Researcher: What is the target, and where does the binder sit on it?

Modeller: It is the EIIA component of the ascorbate-specific PTS system from Psittacicella. The binder, a nanobody, is modelled against a helical patch rich in methionine and leucine, the neighbouring loops and the acidic C-terminal tail. All structures and outcomes here come from computational predictions of the interface, not from measurements.

Researcher: These are the sequences, each numbered sequentially, with no antibody numbering scheme.

Target: MSVNLKDSLLQNNSIRLKQKVATWQEAVKLGTDILEANGTITPDYYQAILKCEAEHGPYFHLCPGLAMPHARPEDGVKVNSFALVTLEEPVALSDGSLVDVFITLAGADNNSHMNALMQIMSTIEDEESDDGVDLERLRSCSSVEDVIKVIDTYVVTTEE

Starting binder: EVQLVESGGGLVQPGGSLRLSCAASGRTDRVIVMAWFRQAPGQEREFVAGILVRSESTLYADSVRGRFTNSRDNSKNTLYLQMNSLRAEDTAVYYCAAFVVRRKKYNQPYVQVGYWGQGTLVTVSS

This is the structural model for those sequences.
């Protein structure tokens, strides 16, 4: 069963915009702290993300500026959920890549990664851009309402 | 639209390796994600590995992480899946998929569209 990006962000009140942190670990923790407090993940989930990054490098780097932190369903996922964190200033991943938009995915099954990836990419896909994406759509948001407007404009529910 | 042709499937013993290929042609300039899925007899199709075309970042299903490597040849629009340490439970038809987000009409929301190949059979058996 897939999870809807907008519904999860609203239900979990899991949007934090223009935050200030020094490290990518702190940025990830902002998102996982929200989901832990809501009971959609256990504390093991944040630790699993750190462990997976230590073992495989910055595996959650999706494109310039954007990361999708995630771990395995058995690493403490209780309910499929998302959190969105944007930063005032980007932080460096372990390979030096700069990221200022973090969308945490807690997925309960093997297909969660693809479902999340399509919804996330739909919010930023821009056929007019040289890179095919426009991450400014999310960076420029200063309110929850701004985020919802972006999602409503660009994320189309697939035929299910 | 986008056409996908898989190749490289076959019979292999447990612990062996195979490399699958997926050649993409047609209007590939709008493809944002390419992925491998698999379907074993009597089971639902499941995600195996995906790659963002522009960043080449890869995502893996838990069951294959560390054993399979997804990669792409930028110049040929070809997606590869290197499968190592194969197990009996990896037996399935492997499908290549390409996903685009496109607008049907000016000023309407974008629609996600998936294109699929015909599949290539991988059998892992002693």
């Amino acid at each position: 069963m897939s999870v809807n990006l907008k519904d999860s962000l609203l239900q979990n009140n899991s949007i934090r915009l223009k935050q200030k942190v020094a490290t990518w670990q702190e940025a990830v923790k902002l998102g996982t702290d929200i989901l832990e407090a809501n009971g959609t993940i256990t504390p093991d989930y944040y630790q699993a993300i750190l462990k997976c990054e230590a073992e495989h490098g910055p595996y959650f780097h999706l494109c310039p500026g954007l990361a999708m932190p995630h771990a395995r369903p058995e690493d403490g996922v209780k309910v499929n959920s998302f959190a969105l964190v944007t930063l005032e200033e980007p932080v460096a991943l372990s390979d030096g890549s700069l990221v200022d938009v973090f969308i945490t995915l807690a997925g309960a099954d093997n297909n969660s990664h693809m479902n999340a990836l399509m919804q996330i990419m739909s919010t930023i896909e821009d056929e007019e851009s040289d890179d095919g994406v426009d991450l400014e759509r999310l960076r420029s948001c200063s309110s929850v309402e701004d985020v919802i407007k972006v999602i409503d404009t660009y994320v189309v529910t697939t035929e299910e | 639209e986008v056409q996908l042709v898989e190749s490289g499937g076959g019979l292999v013993q447990p612990g062996g390796s195979l490399r699958l290929s997926c050649a993409a042609s047609g209007r590939t300039d709008r493809v944002i994600v390419m992925a491998w899925f698999r379907q074993a007899p009597g089971q639902e199709r499941e995600f195996v590995a995906g790659i963002l075309v522009r960043s080449e970042s890869t995502l893996y299903a838990d069951s294959v992480r560390g054993r399979f490597t997804n990669s792409r040849d930028n110049s040929k629009n070809t997606l590869y899946l290197q499968m190592n340490s194969l197990r009996a439970e990896d037996t399935a038809v492997y499908y290549c998929a390409a996903f685009v987000v496109r607008r049907k009409k000016y000023n309407q929301p974008y629609v996600q569209v998936g294109y699929w190949g015909q599949g290539t059979l991988v059998t892992v058996s002693s």

Each trial edits the template, meaning the best design so far. Does tyrosine 110 to arginine, in CDR3, improve binding?

Modeller: Yes, predicted binding improves. The tyrosine rests against the target's Tyr154. Arginine keeps that contact, adds a hydrogen bond to the same residue's backbone and reaches target Val156. Its long stem and polar tip probably let it pack and bond at once. Arg110 enters the template.

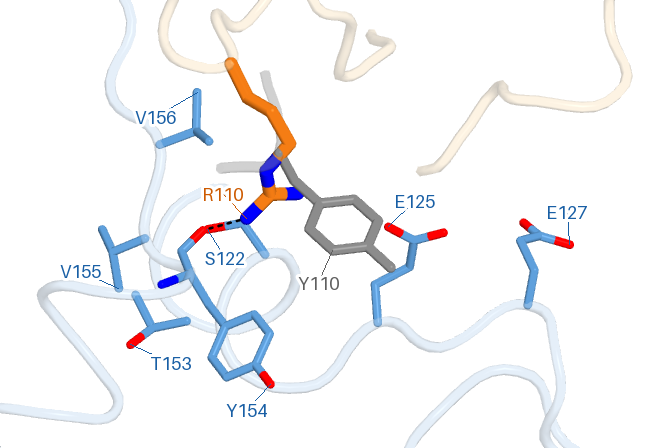
Tyrosine 110 to arginine, with the old side chain gray, the new one orange and target residues, including Glu125, Tyr154 and Val156, blue. Dashes in these pictures mark polar contacts in a single prediction; the text goes by what most predictions agree on, which may be fewer bonds.

Researcher: Does leucine 52 to isoleucine, in CDR2, make it bind better?

Modeller: Yes, modelled binding goes up. Both isomers touch the target's Leu62, Leu117 and Met121, so isoleucine may simply fit this hydrophobic cluster better. Elsewhere, binder Ala35 gains contact with target Met114, and binder Arg54 bonds to the backbone of target Asp130. Ile52 is carried forward.

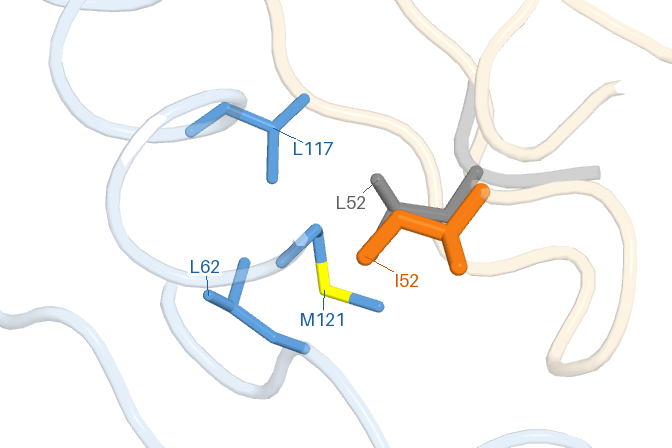
Leucine 52 to isoleucine, beside target Leu62, Leu117 and Met121.

Researcher: Is the version with serine 57 to leucine, also in CDR2, a better binder than the template?

Modeller: No, it is predicted to be far poorer. Serine hydrogen-bonds to the backbone of target His61 and Leu62. Leucine lies against both without those bonds, and its bulk may be hard to accommodate so near the target's loop. Serine stays.

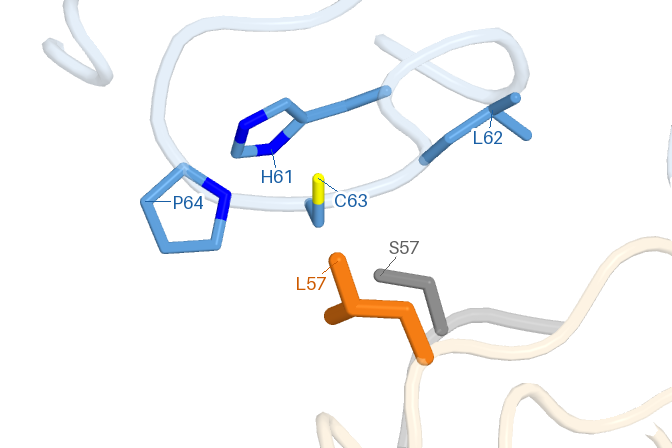
Serine 57 to leucine, beside the target loop from His61 to Pro64.

Researcher: What is the expected effect of serine 57 to tyrosine?

Modeller: It is expected to diminish binding. Tyrosine trades serine's bonds to the target backbone for a hydrogen bond to His61 and packing along His61, Leu62 and Cys63. Binder Ala35 and Arg110 lose contacts, which suggests that making room for the ring shifts the binder. The edit is dropped.

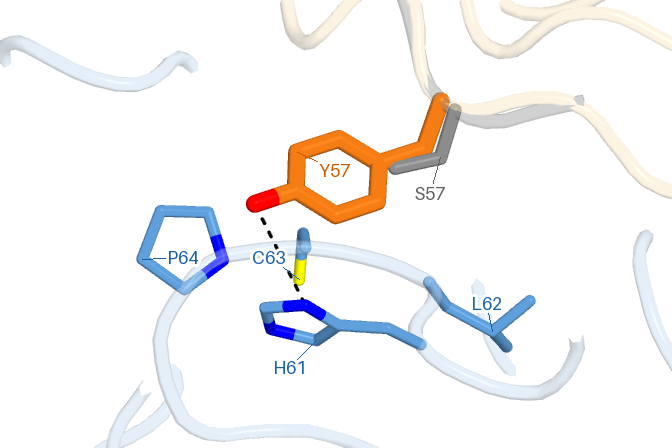
Serine 57 to tyrosine, with target His61, Leu62 and Cys63.

Researcher: Does leucine 59 to isoleucine, further along CDR2, improve binding?

Modeller: No, the prediction is roughly neutral. Leucine touches the target's Met68, His113 and Leu117, while isoleucine touches Leu62, His70 and His113. One set of packing partners seems about as good as the other, and the template keeps leucine.

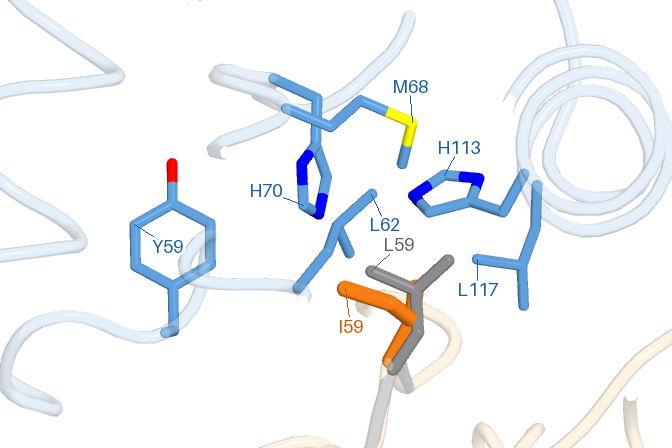
Leucine 59 to isoleucine, among target Leu62, Met68, His70, His113 and Leu117.

Researcher: Does alanine 35 to lysine, in CDR1, make it bind better?

Modeller: No, it is predicted to bind far worse. Alanine's methyl group sits against target Met114. The lysine variant cannot be placed reliably on the target, so its contacts are unknown, but a long, charged side chain probably suits this close hydrophobic spot poorly. Alanine stays.

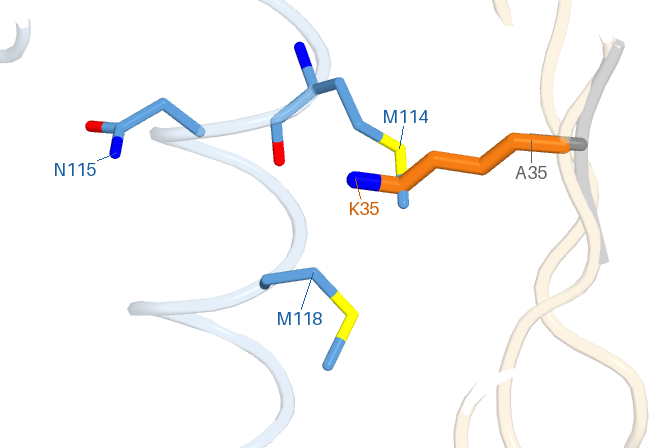
Alanine 35 to lysine, with the variant laid onto the template's pose near target Met114, Asn115 and Met118.

Researcher: Is the isoleucine 52 to threonine version a better binder than the template?

Modeller: No, it is a far poorer one in the predictions. Threonine still touches target Leu117 and Met121 but loses Leu62, and the salt bridge from binder Arg30 to target Glu127 disappears. Threonine branches like isoleucine but is smaller and polar, so branching alone is apparently not enough. Isoleucine stays.

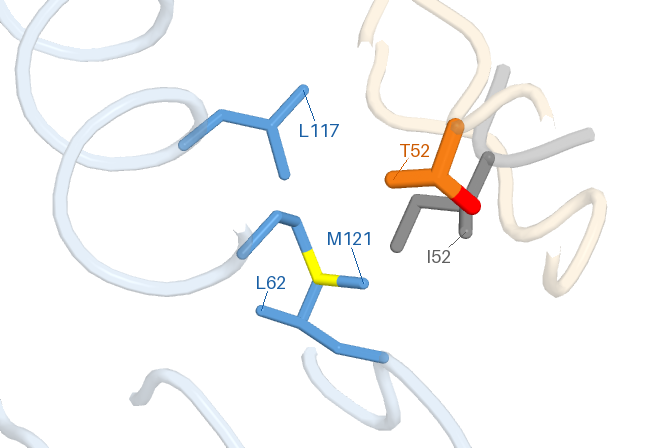
Isoleucine 52 to threonine, facing target Leu62, Leu117 and Met121.

Researcher: What effect should valine 111 to glutamine have, in CDR3?

Modeller: It is expected to weaken binding. Both residues lie against target Glu159, and glutamine adds no hydrogen bond. The neighbouring binder Arg110 loses its backbone-directed bonds to target Ser122 and Thr157, so valine may help hold this stretch in shape. It is retained.

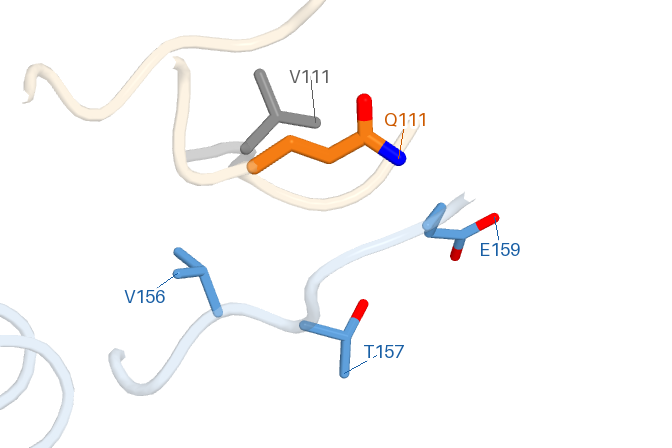
Valine 111 to glutamine, near target Val156, Thr157 and Glu159.

Researcher: Does the reversal, arginine 110 to tyrosine, improve binding?

Modeller: No, it makes predicted binding far worse. In this template arginine forms a salt bridge with target Glu125, bonds to the backbone of Ser122 and Tyr154, and pairs its own backbone with Thr157. Tyrosine keeps only the packing against Tyr154. That polar network seems to outweigh having the target's positive Arg137 nearby, and arginine stays.

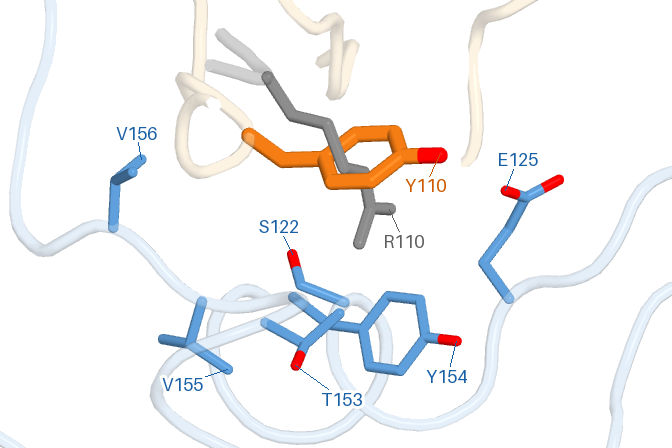
Arginine 110 to tyrosine, with target Ser122, Glu125, Tyr154 and Val156.

Researcher: Does isoleucine 52 to phenylalanine make it bind better?

Modeller: No, modelled binding falls sharply. Isoleucine nestles among target Leu62, Leu117 and Met121, whereas the phenylalanine variant yields no trustworthy arrangement of the complex. The ring is plausibly too large for the space, despite being hydrophobic. The template is unchanged.

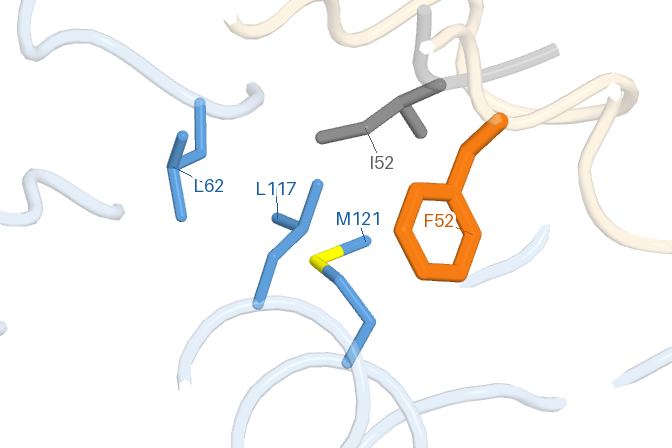
Isoleucine 52 to phenylalanine, shown with target Leu62, Leu117 and Met121.

Researcher: Is the binder with leucine 59 to proline better than the template?

Modeller: No, it is predicted to be much poorer. Leucine's packing against target Met68, His113 and Leu117 shrinks to a graze of Leu117. Proline also restricts the backbone and lacks an amide hydrogen, which may explain why binder Arg54 and Arg65, on either side, lose hydrogen bonds to the target. Leucine stays.

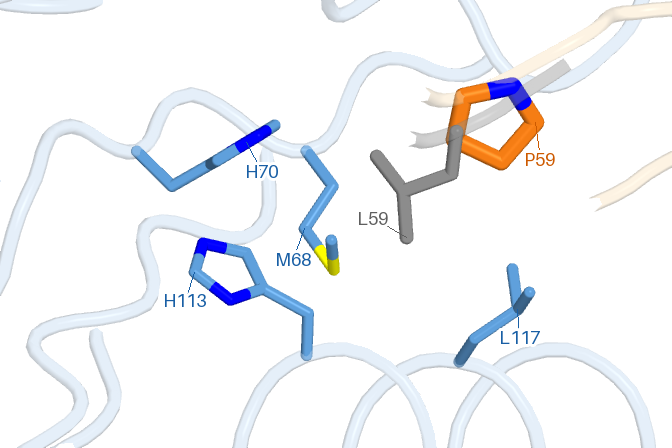
Leucine 59 to proline, near target Met68, His70, His113 and Leu117.

Researcher: What is the expected effect of valine 33 to leucine, in CDR1?

Modeller: It is expected to reduce binding. Either residue contacts target Met114, Leu117 and Met118, but after the edit binder Leu59 loses its hold on target Met68 and His113. The extra carbon may nudge the surfaces apart there. Valine is kept.

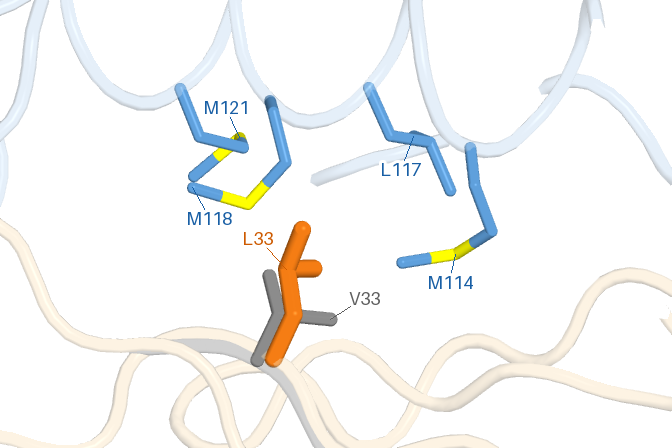
Valine 33 to leucine, against target Met114, Leu117, Met118 and Met121.

Researcher: Does alanine 35 to methionine improve binding?

Modeller: No, computed binding is far worse. Methionine touches target Met114 as alanine does, but binder Arg30 and Arg54 lose contacts with the target's acidic loop at Glu127, Asp130 and Asp131. Since lysine and uncharged methionine both fare badly, size is the likely shared problem. Alanine remains.

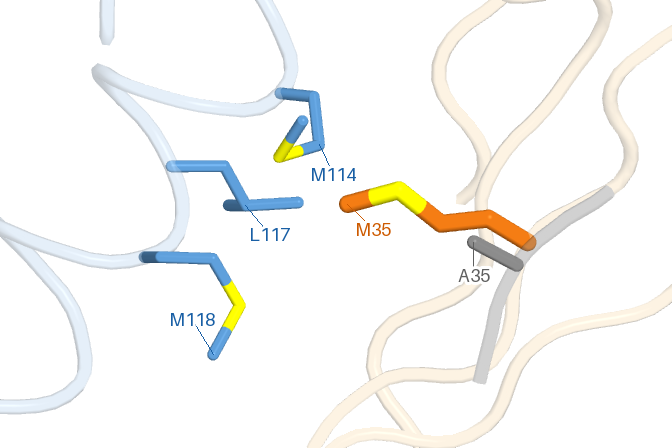
Alanine 35 to methionine, beside target Met114, Leu117 and Met118.

Researcher: Does valine 101 to threonine, in CDR3, make it bind better?

Modeller: No, it is predicted to bind worse. Threonine gains a hydrogen bond to target Glu125 but gives up valine's packing against Val156, and binder Arg110 and Val111 lose contacts with the target's tail. The two side chains are similar in shape, so nonpolar character probably matters here. Valine stays.

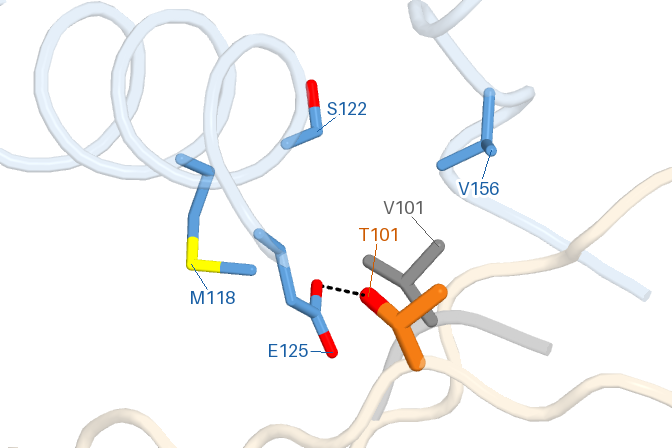
Valine 101 to threonine, with target Met118, Ser122, Glu125 and Val156.

Researcher: Is the serine 57 to glycine version a better binder than the template?

Modeller: Yes, it is predicted to be the better binder. Serine's hydrogen bonds to target His61 and Leu62 vanish, and glycine only brushes those residues, so the contacts do not explain the gain. Given the leucine and tyrosine results, extra room or backbone freedom may be worth more than side-chain contacts here. Gly57 joins the template.

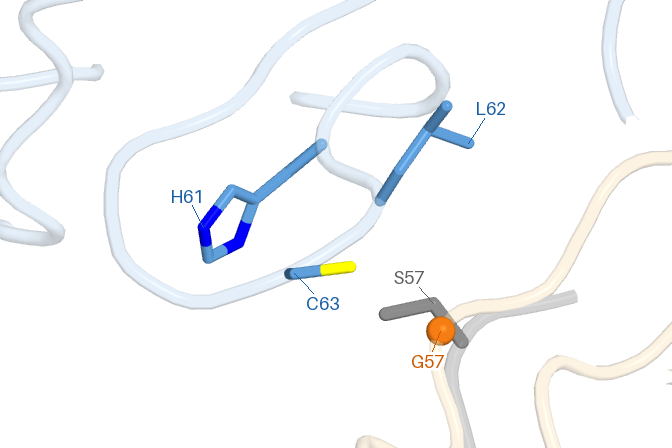
Serine 57 to glycine, next to target His61, Leu62 and Cys63.

Researcher: What effect should valine 111 to isoleucine have?

Modeller: It is expected to have essentially none. Valine now only skims target Val156, Thr157 and Glu159. Isoleucine packs against Glu159, which also gains a salt bridge from binder Arg102, without a net benefit. Unlike glutamine, isoleucine is nonpolar and branches near the backbone as valine does, which may be why it is tolerated. The template keeps valine.

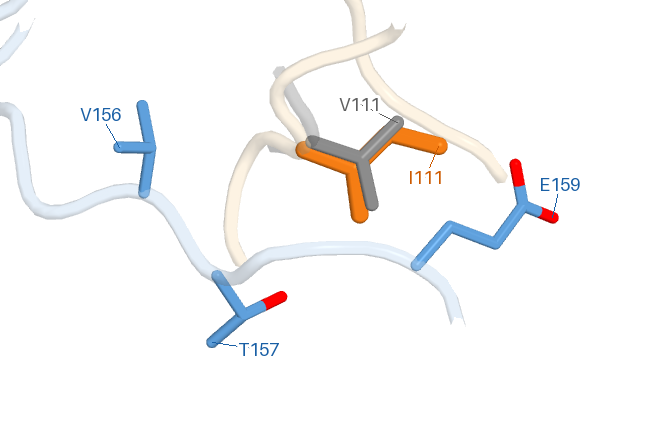
Valine 111 to isoleucine, alongside target Val156, Thr157 and Glu159.

Researcher: Does glutamine 108 to asparagine, in CDR3, improve binding?

Modeller: No, it is roughly neutral in the predictions. Neither residue makes lasting contact with the target. A salt bridge forms between binder Arg103 and target Glu125 while one between binder Lys104 and target Glu159 is lost, perhaps an even trade. Glutamine stays.

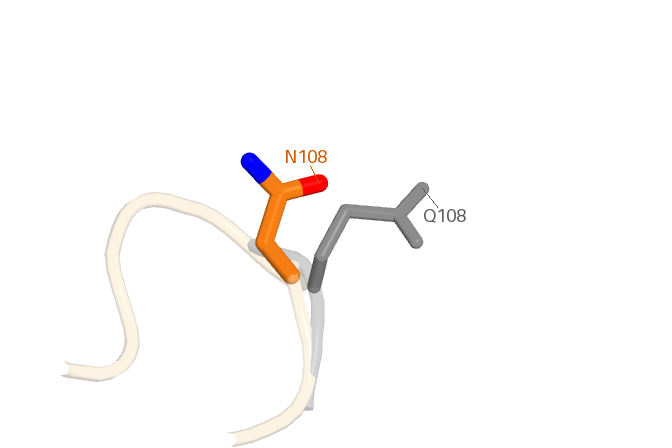
Glutamine 108 to asparagine, with no target residue close enough to be drawn.

Researcher: Which design is best overall?

Modeller: The one combining tyrosine 110 to arginine, leucine 52 to isoleucine and serine 57 to glycine. It is predicted to bind far better than the starting binder, and its interface is modelled with confidence.

Final binder: EVQLVESGGGLVQPGGSLRLSCAASGRTDRVIVMAWFRQAPGQEREFVAGIIVRSEGTLYADSVRGRFTNSRDNSKNTLYLQMNSLRAEDTAVYYCAAFVVRRKKYNQPRVQVGYWGQGTLVTVSS

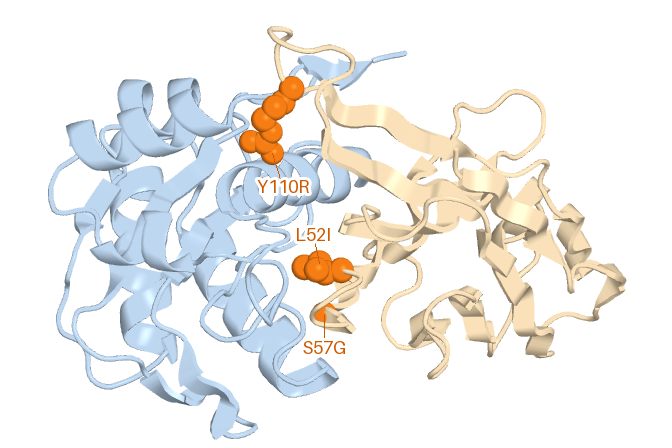
The whole final complex, with the target pale blue, the binder pale orange and the side chains that differ from the start as orange spheres.

Researcher: What does this target want from a binder?

Modeller: The predictions favor a closely fitted hydrophobic centre, where binder Val33, Ala35, Phe37, Phe47, Ile52 and Phe99 cover the target's Met114, Leu117, Met118 and Met121. Of the residues tried, valine does best at binder position 33, alanine at 35 and isoleucine at 52. Nearby, position 59 accepts leucine or isoleucine, and 57 prefers glycine.

Around that centre, they favor positive side chains facing acidic residues and exposed backbone. Binder Arg110 has the firmest support, having been tested in both directions. Binder Arg30, Arg54 and Lys104 also engage the target's acidic loop and tail, though no trial edits them. Along the tail, binder positions 110 and 112 pair backbone to backbone with the target, and nonpolar, branched residues are preferred at 101 and 111.

The predictions argue against added bulk at binder positions 33, 35 and 57, an aromatic ring at 52, proline at 59, and polar replacements at 52, 101 and 111. They favor keeping the whole interface seated over gaining one local contact.